# Substitutions in a minibinder against a putative enoyl-CoA hydratase/isomerase

The starting design was a 69-residue minibinder that laid its first β-strand along a strand of its target, LiuC, a putative enoyl-CoA hydratase/isomerase from the uncultured marine group II/III euryarchaeote AD1000_41_D11.

Target sequence: MGGGMGLICACDFVVAKDSTHFGFPEVRIGMIPAVILPYVARKLTLSKIRELFITGERFDNSRAESLGILYHESNLDALVSKIKKGGPNAQKEIKSLLNKDIFSKSSSVRDTELAMLISKIREGSECIEGINSFLEKRQPKWGK

Starting binder sequence: DLSDLLLPSPNPIIVVVESTGDDDDDGYAKFLVVVRGDDGWKTFEFFLDDDDDDDDVAPLLPFFESFLR

Folding the sequences together gives this model.
Amino acid sequence: MGGGMGLICACDFVVAKDSTHFGFPEVRIGMIPAVILPYVARKLTLSKIRELFITGERFDNSRAESLGILYHESNLDALVSKIKKGGPNAQKEIKSLLNKDIFSKSSSVRDTELAMLISKIREGSECIEGINSFLEKRQPKWGK
Amino acid sequence: DLSDLLLPSPNPIIVVVESTGDDDDDGYAKFLVVVRGDDGWKTFEFFLDDDDDDDDVAPLLPFFESFLR
């Protein structure tokens, strides 16, 4: 499953329909999973990466969920429904923010950038619709 | 570069992992990548030949190429 793990770790949600096996077997042929490491590090702690990369061991759905790889809900439609309840542009901003290396910056620079982002989002039409729909006790009109 | 294709994506990306064999481990897996598009949610299918055991050389080479599709 080595190459497939890169795809799995690059995605925001991982849903397993059936029992399956996961693993990083590169070490077993004297290779290292360097290409996928940046993606794996977004889902796994360094401690778990050390265990899995060095042993090359396979693991099941239960362990993948406890490691933070698998989403807890196996029903794709249920997950999509949850995603659709949120503002799509806010979701894009969350993903954009988490993809940045904001935690390596000084706290003063980081706080200023986050404050500017929140101010921009709060003035946006999506946030205005979110607030209005809440006050009017109706569903937000951001579609899809 | 693969990282430029997936990491910059503004939309949430869901991957569904399916075993395409029976209860036995057939060494073949199907991935469905589900992304919100302009006209709704889009699905892209990927198939990786998942070797069962000690002969794991083949899976390391194709993952980038499937990723680029």
């Amino acid at each position: 499953m080595g190459g497939g793990m890169g795809l799995i770790c690059a995605c925001d949600f991982v849903v397993a329909k059936d029992s399956t096996h996961f693993g990083f077997p590169e070490v077993r042929i004297g290779m290292i999973p360097a290409v996928i490491l940046p993606y794996v590090a977004r889902k796994l702690t360094l401690s778990k990466i050390r265990e899995l990369f060095i042993t090359g061991e396979r693991f099941d759905n239960s362990r993948a969920e406890s490691l933070g790889i698998l989403y807890h809900e196996s029903n794709l439609d249920a997950l999509v429904s949850k995603i659709k309840k949120g503002g799509p542009n806010a979701q894009k901003e969350i993903k954009s923010l988490l993809n940045k290396d904001i935690f390596s910056k000084s706290s003063s620079v980081r706080d200023t950038e986050l404050a500017m982002l929140i101010s921009k989002i709060r003035e946006g039409s999506e946030c205005i619709e979110g607030i209005n729909s809440f006050l009017e006790k109706r569903q937000p009109k951001w579609g899809k | 570069d693969l990282s430029d294709l997936l990491l910059p994506s503004p939309n949430p990306i869901i991957v569904v992992v399916e075993s395409t064999g029976d209860d036995d481990d057939d060494g073949y897996a199907k991935f469905l990548v589900v992304v919100r598009g302009d006209d709704g949610w889009k699905t892209f299918e990927f198939f990786l030949d998942d070797d069962d055991d000690d002969d794991d050389v083949a899976p390391l080479l194709p993952f980038f190429e499937s990723f680029l599709r």

Binder I13, V15 and V17 made backbone hydrogen bonds along target D12 to K17. Binder I14 and W41 rested against the target helix spanning L76 to K84, binder F31 covered target L7 and I8, and the loop before the strand hydrogen-bonded to target K95. All structures and outcomes here came from computational prediction, and none was measured in an assay.

## P10R/S19E

With P10R/S19E, predicted affinity rose. Binder R10 kept the proline's contact with target K92 and added a salt bridge to E93 and a hydrogen bond to S96. Binder E19 reached target M1, T20 and H21, where the serine had hardly engaged. Either longer polar side chain could explain the gain, and both were carried forward.

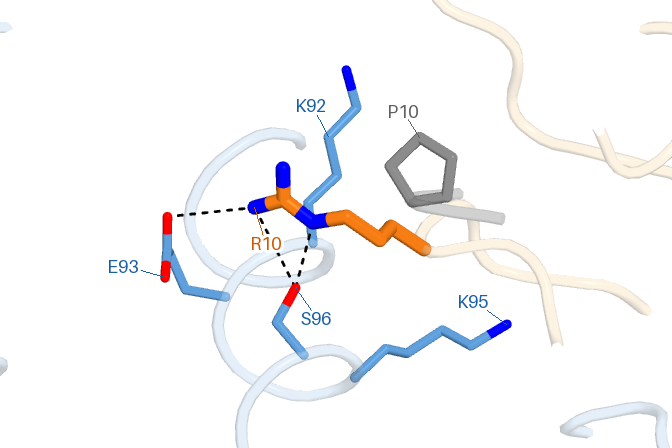
P10R near target K92, E93, K95 and S96, with the old side chain gray, the new one orange and target residues blue. These views use one predicted model apiece and draw its polar contacts as dashes; the text follows the consensus of the predictions, so the two can differ.

## N11Y/R36L

N11Y/R36L underperformed the running best in silico by a wide margin. Binder R36 had been hydrogen-bonding to target Q91 and the backbone of I83, G86 and K144, which a leucine side chain cannot do. Binder N11 had bonded to target K95 through its backbone. The variant could not be placed reliably, so its contacts offered no way to apportion the loss.

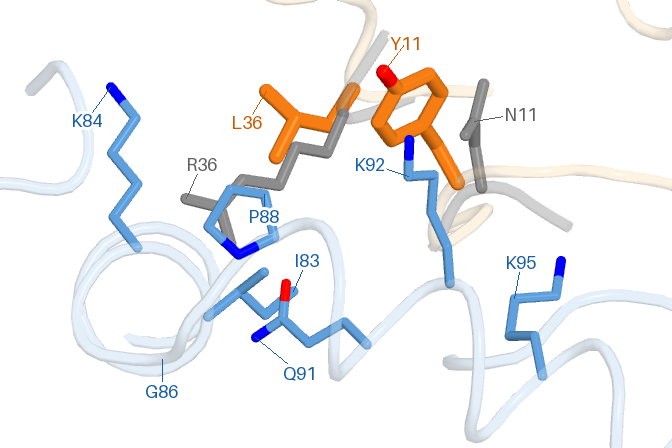
R36L and N11Y with target I83, P88, Q91 and K95.

## L7A/P8N

Predicted binding was much stronger with L7A/P8N, which became the running best. Binder L7 had only grazed target Y39, whereas the alanine sat against A10 and Y39 and made a backbone hydrogen bond to R42. Binder N8 just brushed target N99, but binder S3 and D4 now engaged Y39 too. A smaller side chain, the removal of a helical proline, or both may have let the first helix settle onto the target.

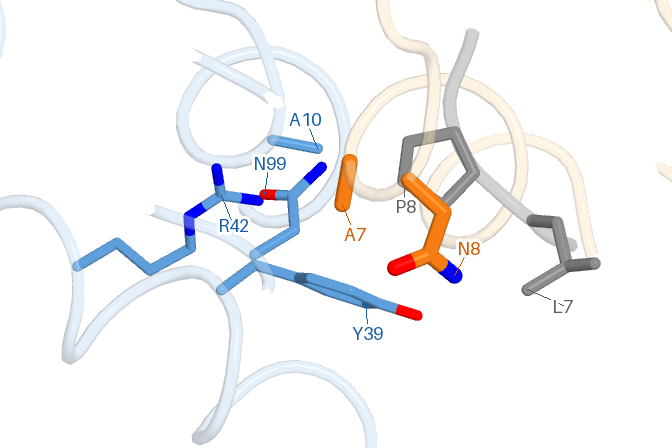
L7A and P8N by target A10, Y39, R42 and N99, with the old binder overlaid on the new pose.

## I13L/E19I

Predicted affinity fell sharply with I13L/E19I, and the binder adopted a different pose. Binder I19 took over the pairing with target V15 and K17 from binder V17, while L13 left the target strand for K95. This two-residue slip may have been encouraged by the new isoleucine, which found hydrophobic partners in target I8, V14 and F22.

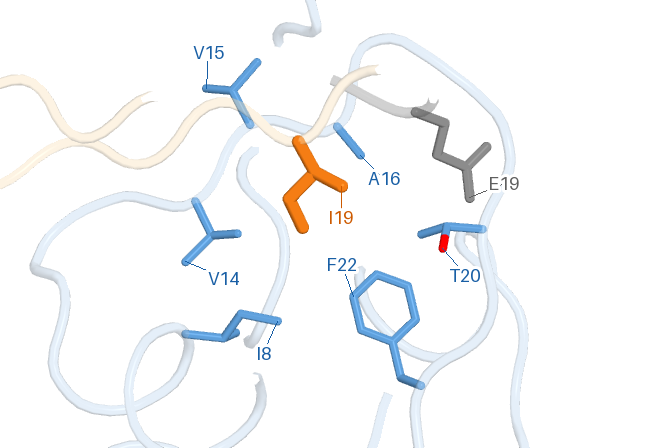
E19I among target I8, V14, A16 and F22, with the old binder overlaid on the new pose.

## A7R/V17P

A7R/V17P was predicted to destabilize the complex. Binder R7 held none of the alanine's contacts, and neighboring helix contacts disappeared too. Binder P17 touched target I8 and V14 but lost the pairing with V15 and K17, as might be expected of a residue with no backbone amide hydrogen.

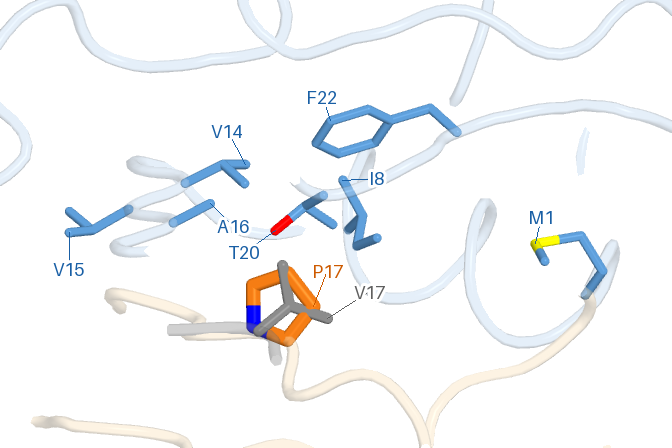
V17P with target I8, V14, V15 and A16.

## N8Q/N11S

Predicted binding was essentially unchanged by N8Q/N11S, and the running best stayed. Binder Q8 skimmed target N99 as the asparagine had, and S11 kept the backbone hydrogen bond to target K95, an interaction that needs no particular side-chain group.

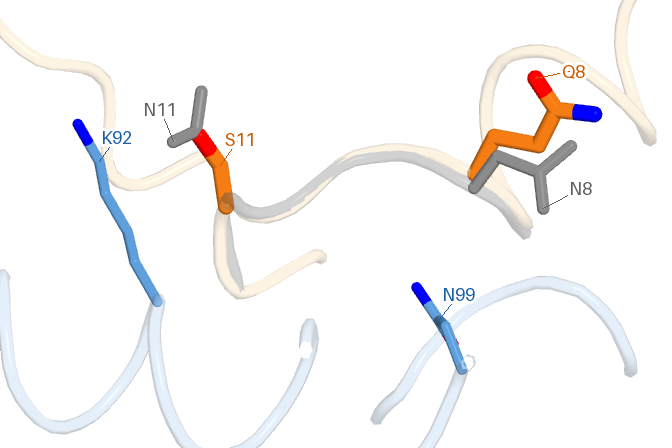
N11S and N8Q beside target K92 and N99.

## S3F/S9H/D23A/F31W

S3F/S9H/D23A/F31W outperformed the running best in silico and replaced it. Binder F3 traded the serine's hydrogen bond to target L7 for a broad nonpolar patch formed by G6, L7, A10, V35, I36 and Y39. Binder W31 covered target G4, L7 and I8, H9 kept the backbone bond to K95, and A23 stayed off the interface. Binder A7 and N8 now hydrogen-bonded to target N99. Burying the phenyl ring is a plausible source of the gain, though it was not tested alone.

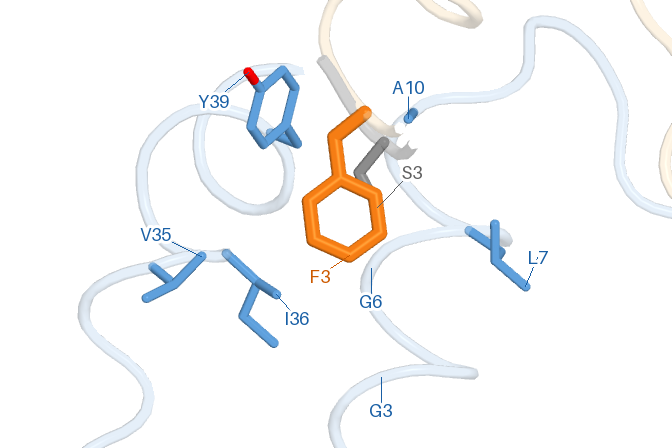
S3F against target G6, L7, A10, V35, I36 and Y39.

## D1Y/R10W

With D1Y/R10W, predicted binding was far weaker. Binder Y1 found no lasting partner, and W10 lay against target K92, by then the arginine's only steady contact as well. Binder V16 and V57 each lost a contact, but such modest changes did not explain so large a drop.

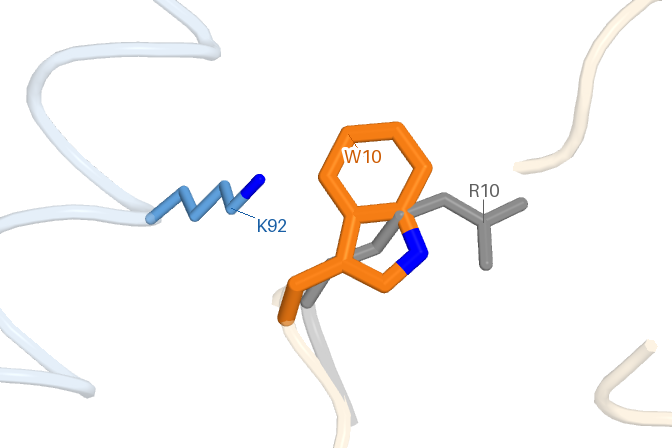
R10W next to target K92.

## F3Q/D53Y

F3Q/D53Y was predicted to destabilize the complex severely. In a different pose, binder Q3 had none of the phenylalanine's contacts, and Y53 only brushed target G3 where the aspartate had lain against P25. A polar amide is probably a poor match for the nonpolar patch.

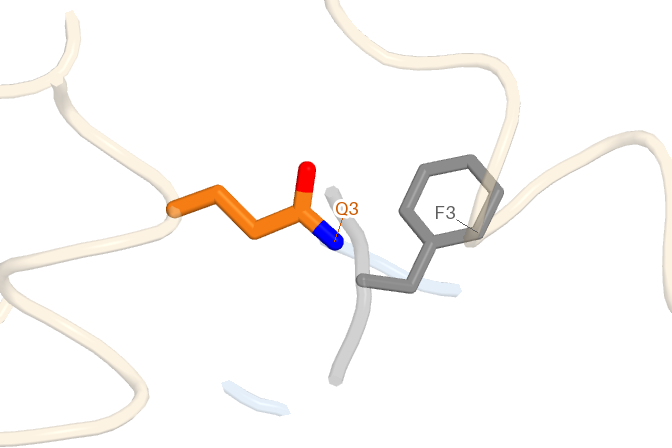
F3Q, with the old binder overlaid on the new pose and no target residue near enough to draw.

## F3M/V16A

Predicted affinity also fell steeply for F3M/V16A. Although hydrophobic, binder M3 did not hold the patch either, hinting that a flat, rigid ring matters. The pose shifted, and binder A16 gave up target L76 and took over the pairing with F13 and V15, one residue out of register. Either substitution could have started the slip.

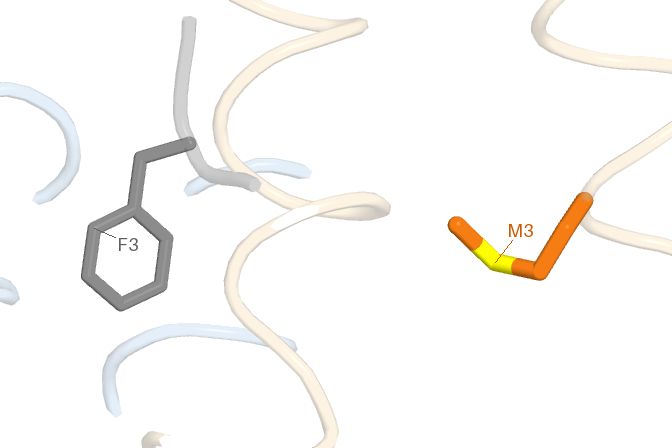
F3M, with the old binder overlaid on the new pose and no target residue within drawing range.

## L6M/A7F/V15M/E19H

L6M/A7F/V15M/E19H heavily underperformed in silico. Binder M6 kept only target L7 of the leucine's partners, F7 lost the bond to N99, and F3 came away from G6, L7 and A10. The strand slid by two residues, so that binder M15 paired with target D12 and F13, and H19 with V15 and K17. Extra bulk beneath the helix may have contributed.

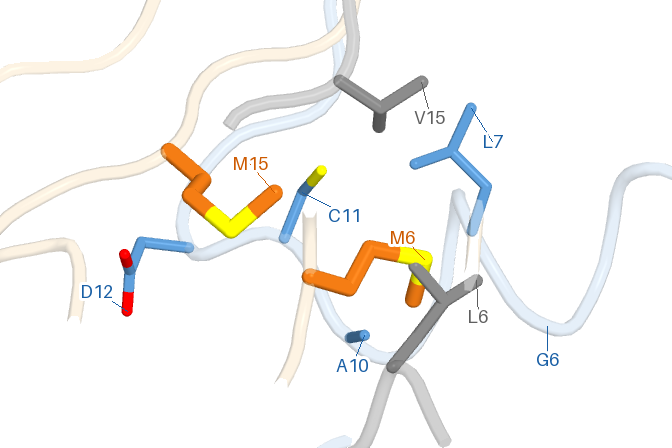
V15M and L6M near target L7, A10, C11 and D12, with the old binder overlaid on the new pose.

## L6K/E18R/V34L/D50E

Predicted binding was much weaker for L6K/E18R/V34L/D50E. Binder K6 lost the leucine's hold on target L7, A10 and C11, a surface unlikely to welcome a charge. The pose shifted, with binder R18 taking over the pairing with target V15 and K17. Binder L34 still touched target L76, and E50 gained M1 and T20, evidently without compensating.

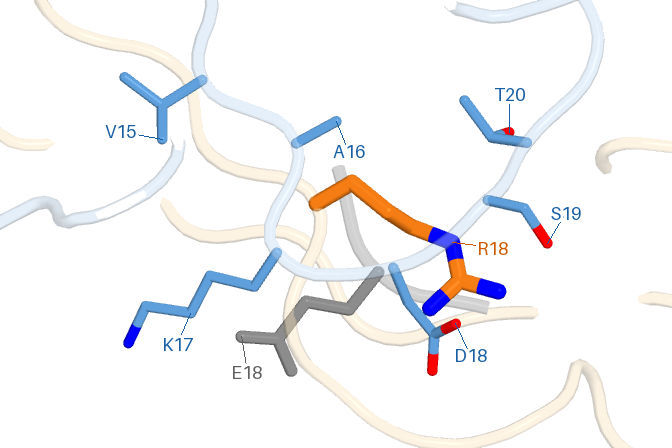
E18R alongside target V15, A16 and K17.

## D1E/R10L/I13G/V17L

D1E/R10L/I13G/V17L brought a large fall in predicted affinity. Binder E1 had no steady partner, and L10 lost target K92. Binder G13 left the strand pairing for target K95, while L17 slid into the place of binder V15, opposite target F13 and V15. Glycine's poor strand propensity may have loosened the register.

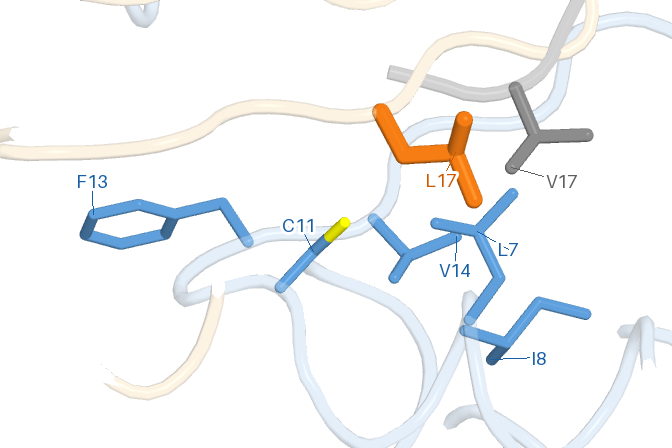
V17L with target L7, I8, C11, F13 and V14, the old binder overlaid on the new pose.

## I13F/E18D/D52T/D55E

I13F/E18D/D52T/D55E was predicted to destabilize the complex markedly, although the strand stayed in register. Binder F13 and D18 kept their predecessors' contacts, T52 added backbone bonding to target G3, and E55 lost only glancing contacts. Binder D4, L6 and V16 each lost an interaction, but the size of the drop remained unexplained.

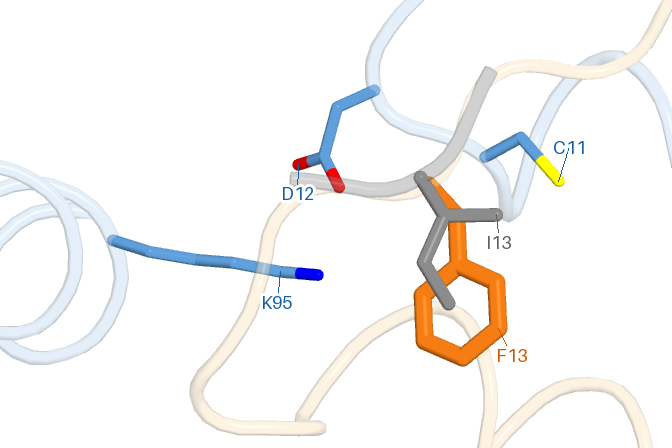
I13F near target C11, D12 and K95.

## L48F/D53S

L48F/D53S performed about as well in silico as the running best and was not adopted. Binder F48 made firmer contact with target G4, while S53 loosened its contact with P25. These positions seemed tolerant, unless two effects cancelled.

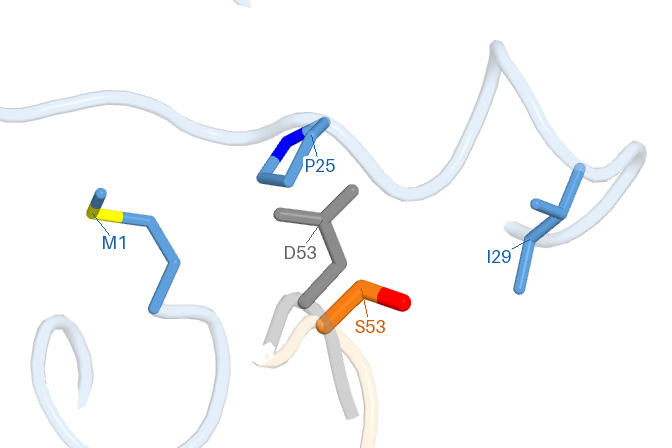
D53S with target M1, P25 and I29.

## L6M/I13M

With L6M/I13M, predicted affinity fell. Binder M13 preserved the strand pairing, but M6 lost target C11 and the backbone bond to K95, and binder L2, F3 and V16 each shed a contact. Flexible methionines may fit this surface less snugly than the branched side chains they replaced.

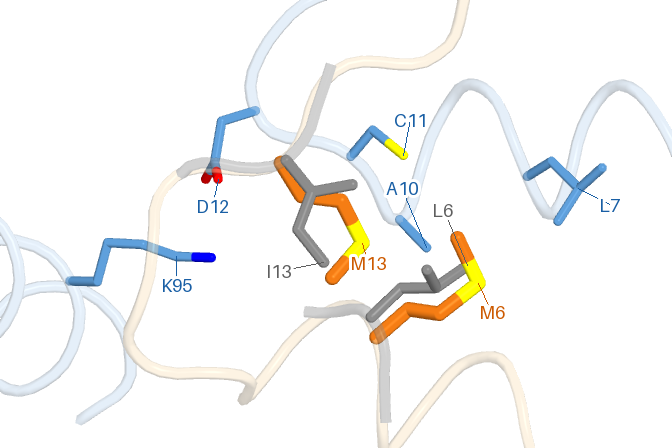
I13M and L6M around target L7, A10, C11, D12 and K95.

## The final design

The best design overall combined P10R/S19E, L7A/P8N and S3F/S9H/D23A/F31W. Its interface was modelled with confidence, and its predicted binding was far stronger than that of the starting design.

Final binder sequence: DLFDLLANHRNPIIVVVEETGDADDDGYAKWLVVVRGDDGWKTFEFFLDDDDDDDDVAPLLPFFESFLR

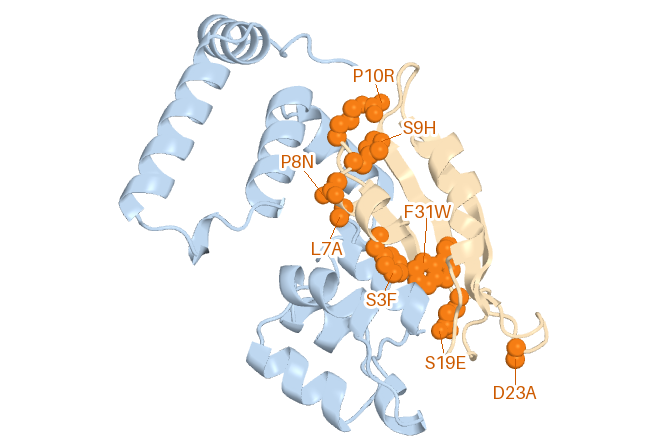
The final complex, with the target pale blue, the binder pale orange and side chains that differ from the start as orange spheres.

## What the target wants from a binder

The predictions favored a β-branched strand, with binder I13, V15 and V17 paired along target D12 to K17, and I14 and V16 against target L76. Beside it they favored a close-fitting helix, with an aromatic ring at binder position 3 on the patch around target V35 and Y39, leucine at 6 against target L7, A10 and C11, and a small residue at 7. Binder W31 and W41 covered flanking nonpolar surfaces, while R10 and R36 met the region around target Q91 and K92.

They disfavored variants that put proline or glycine in the strand, bulk at binder position 7 or a charge at 6, as well as every replacement tried for F3 or I13. New contacts never made up for a slipped strand register. Because substitutions always came in groups, these preferences remain inferences about individual positions.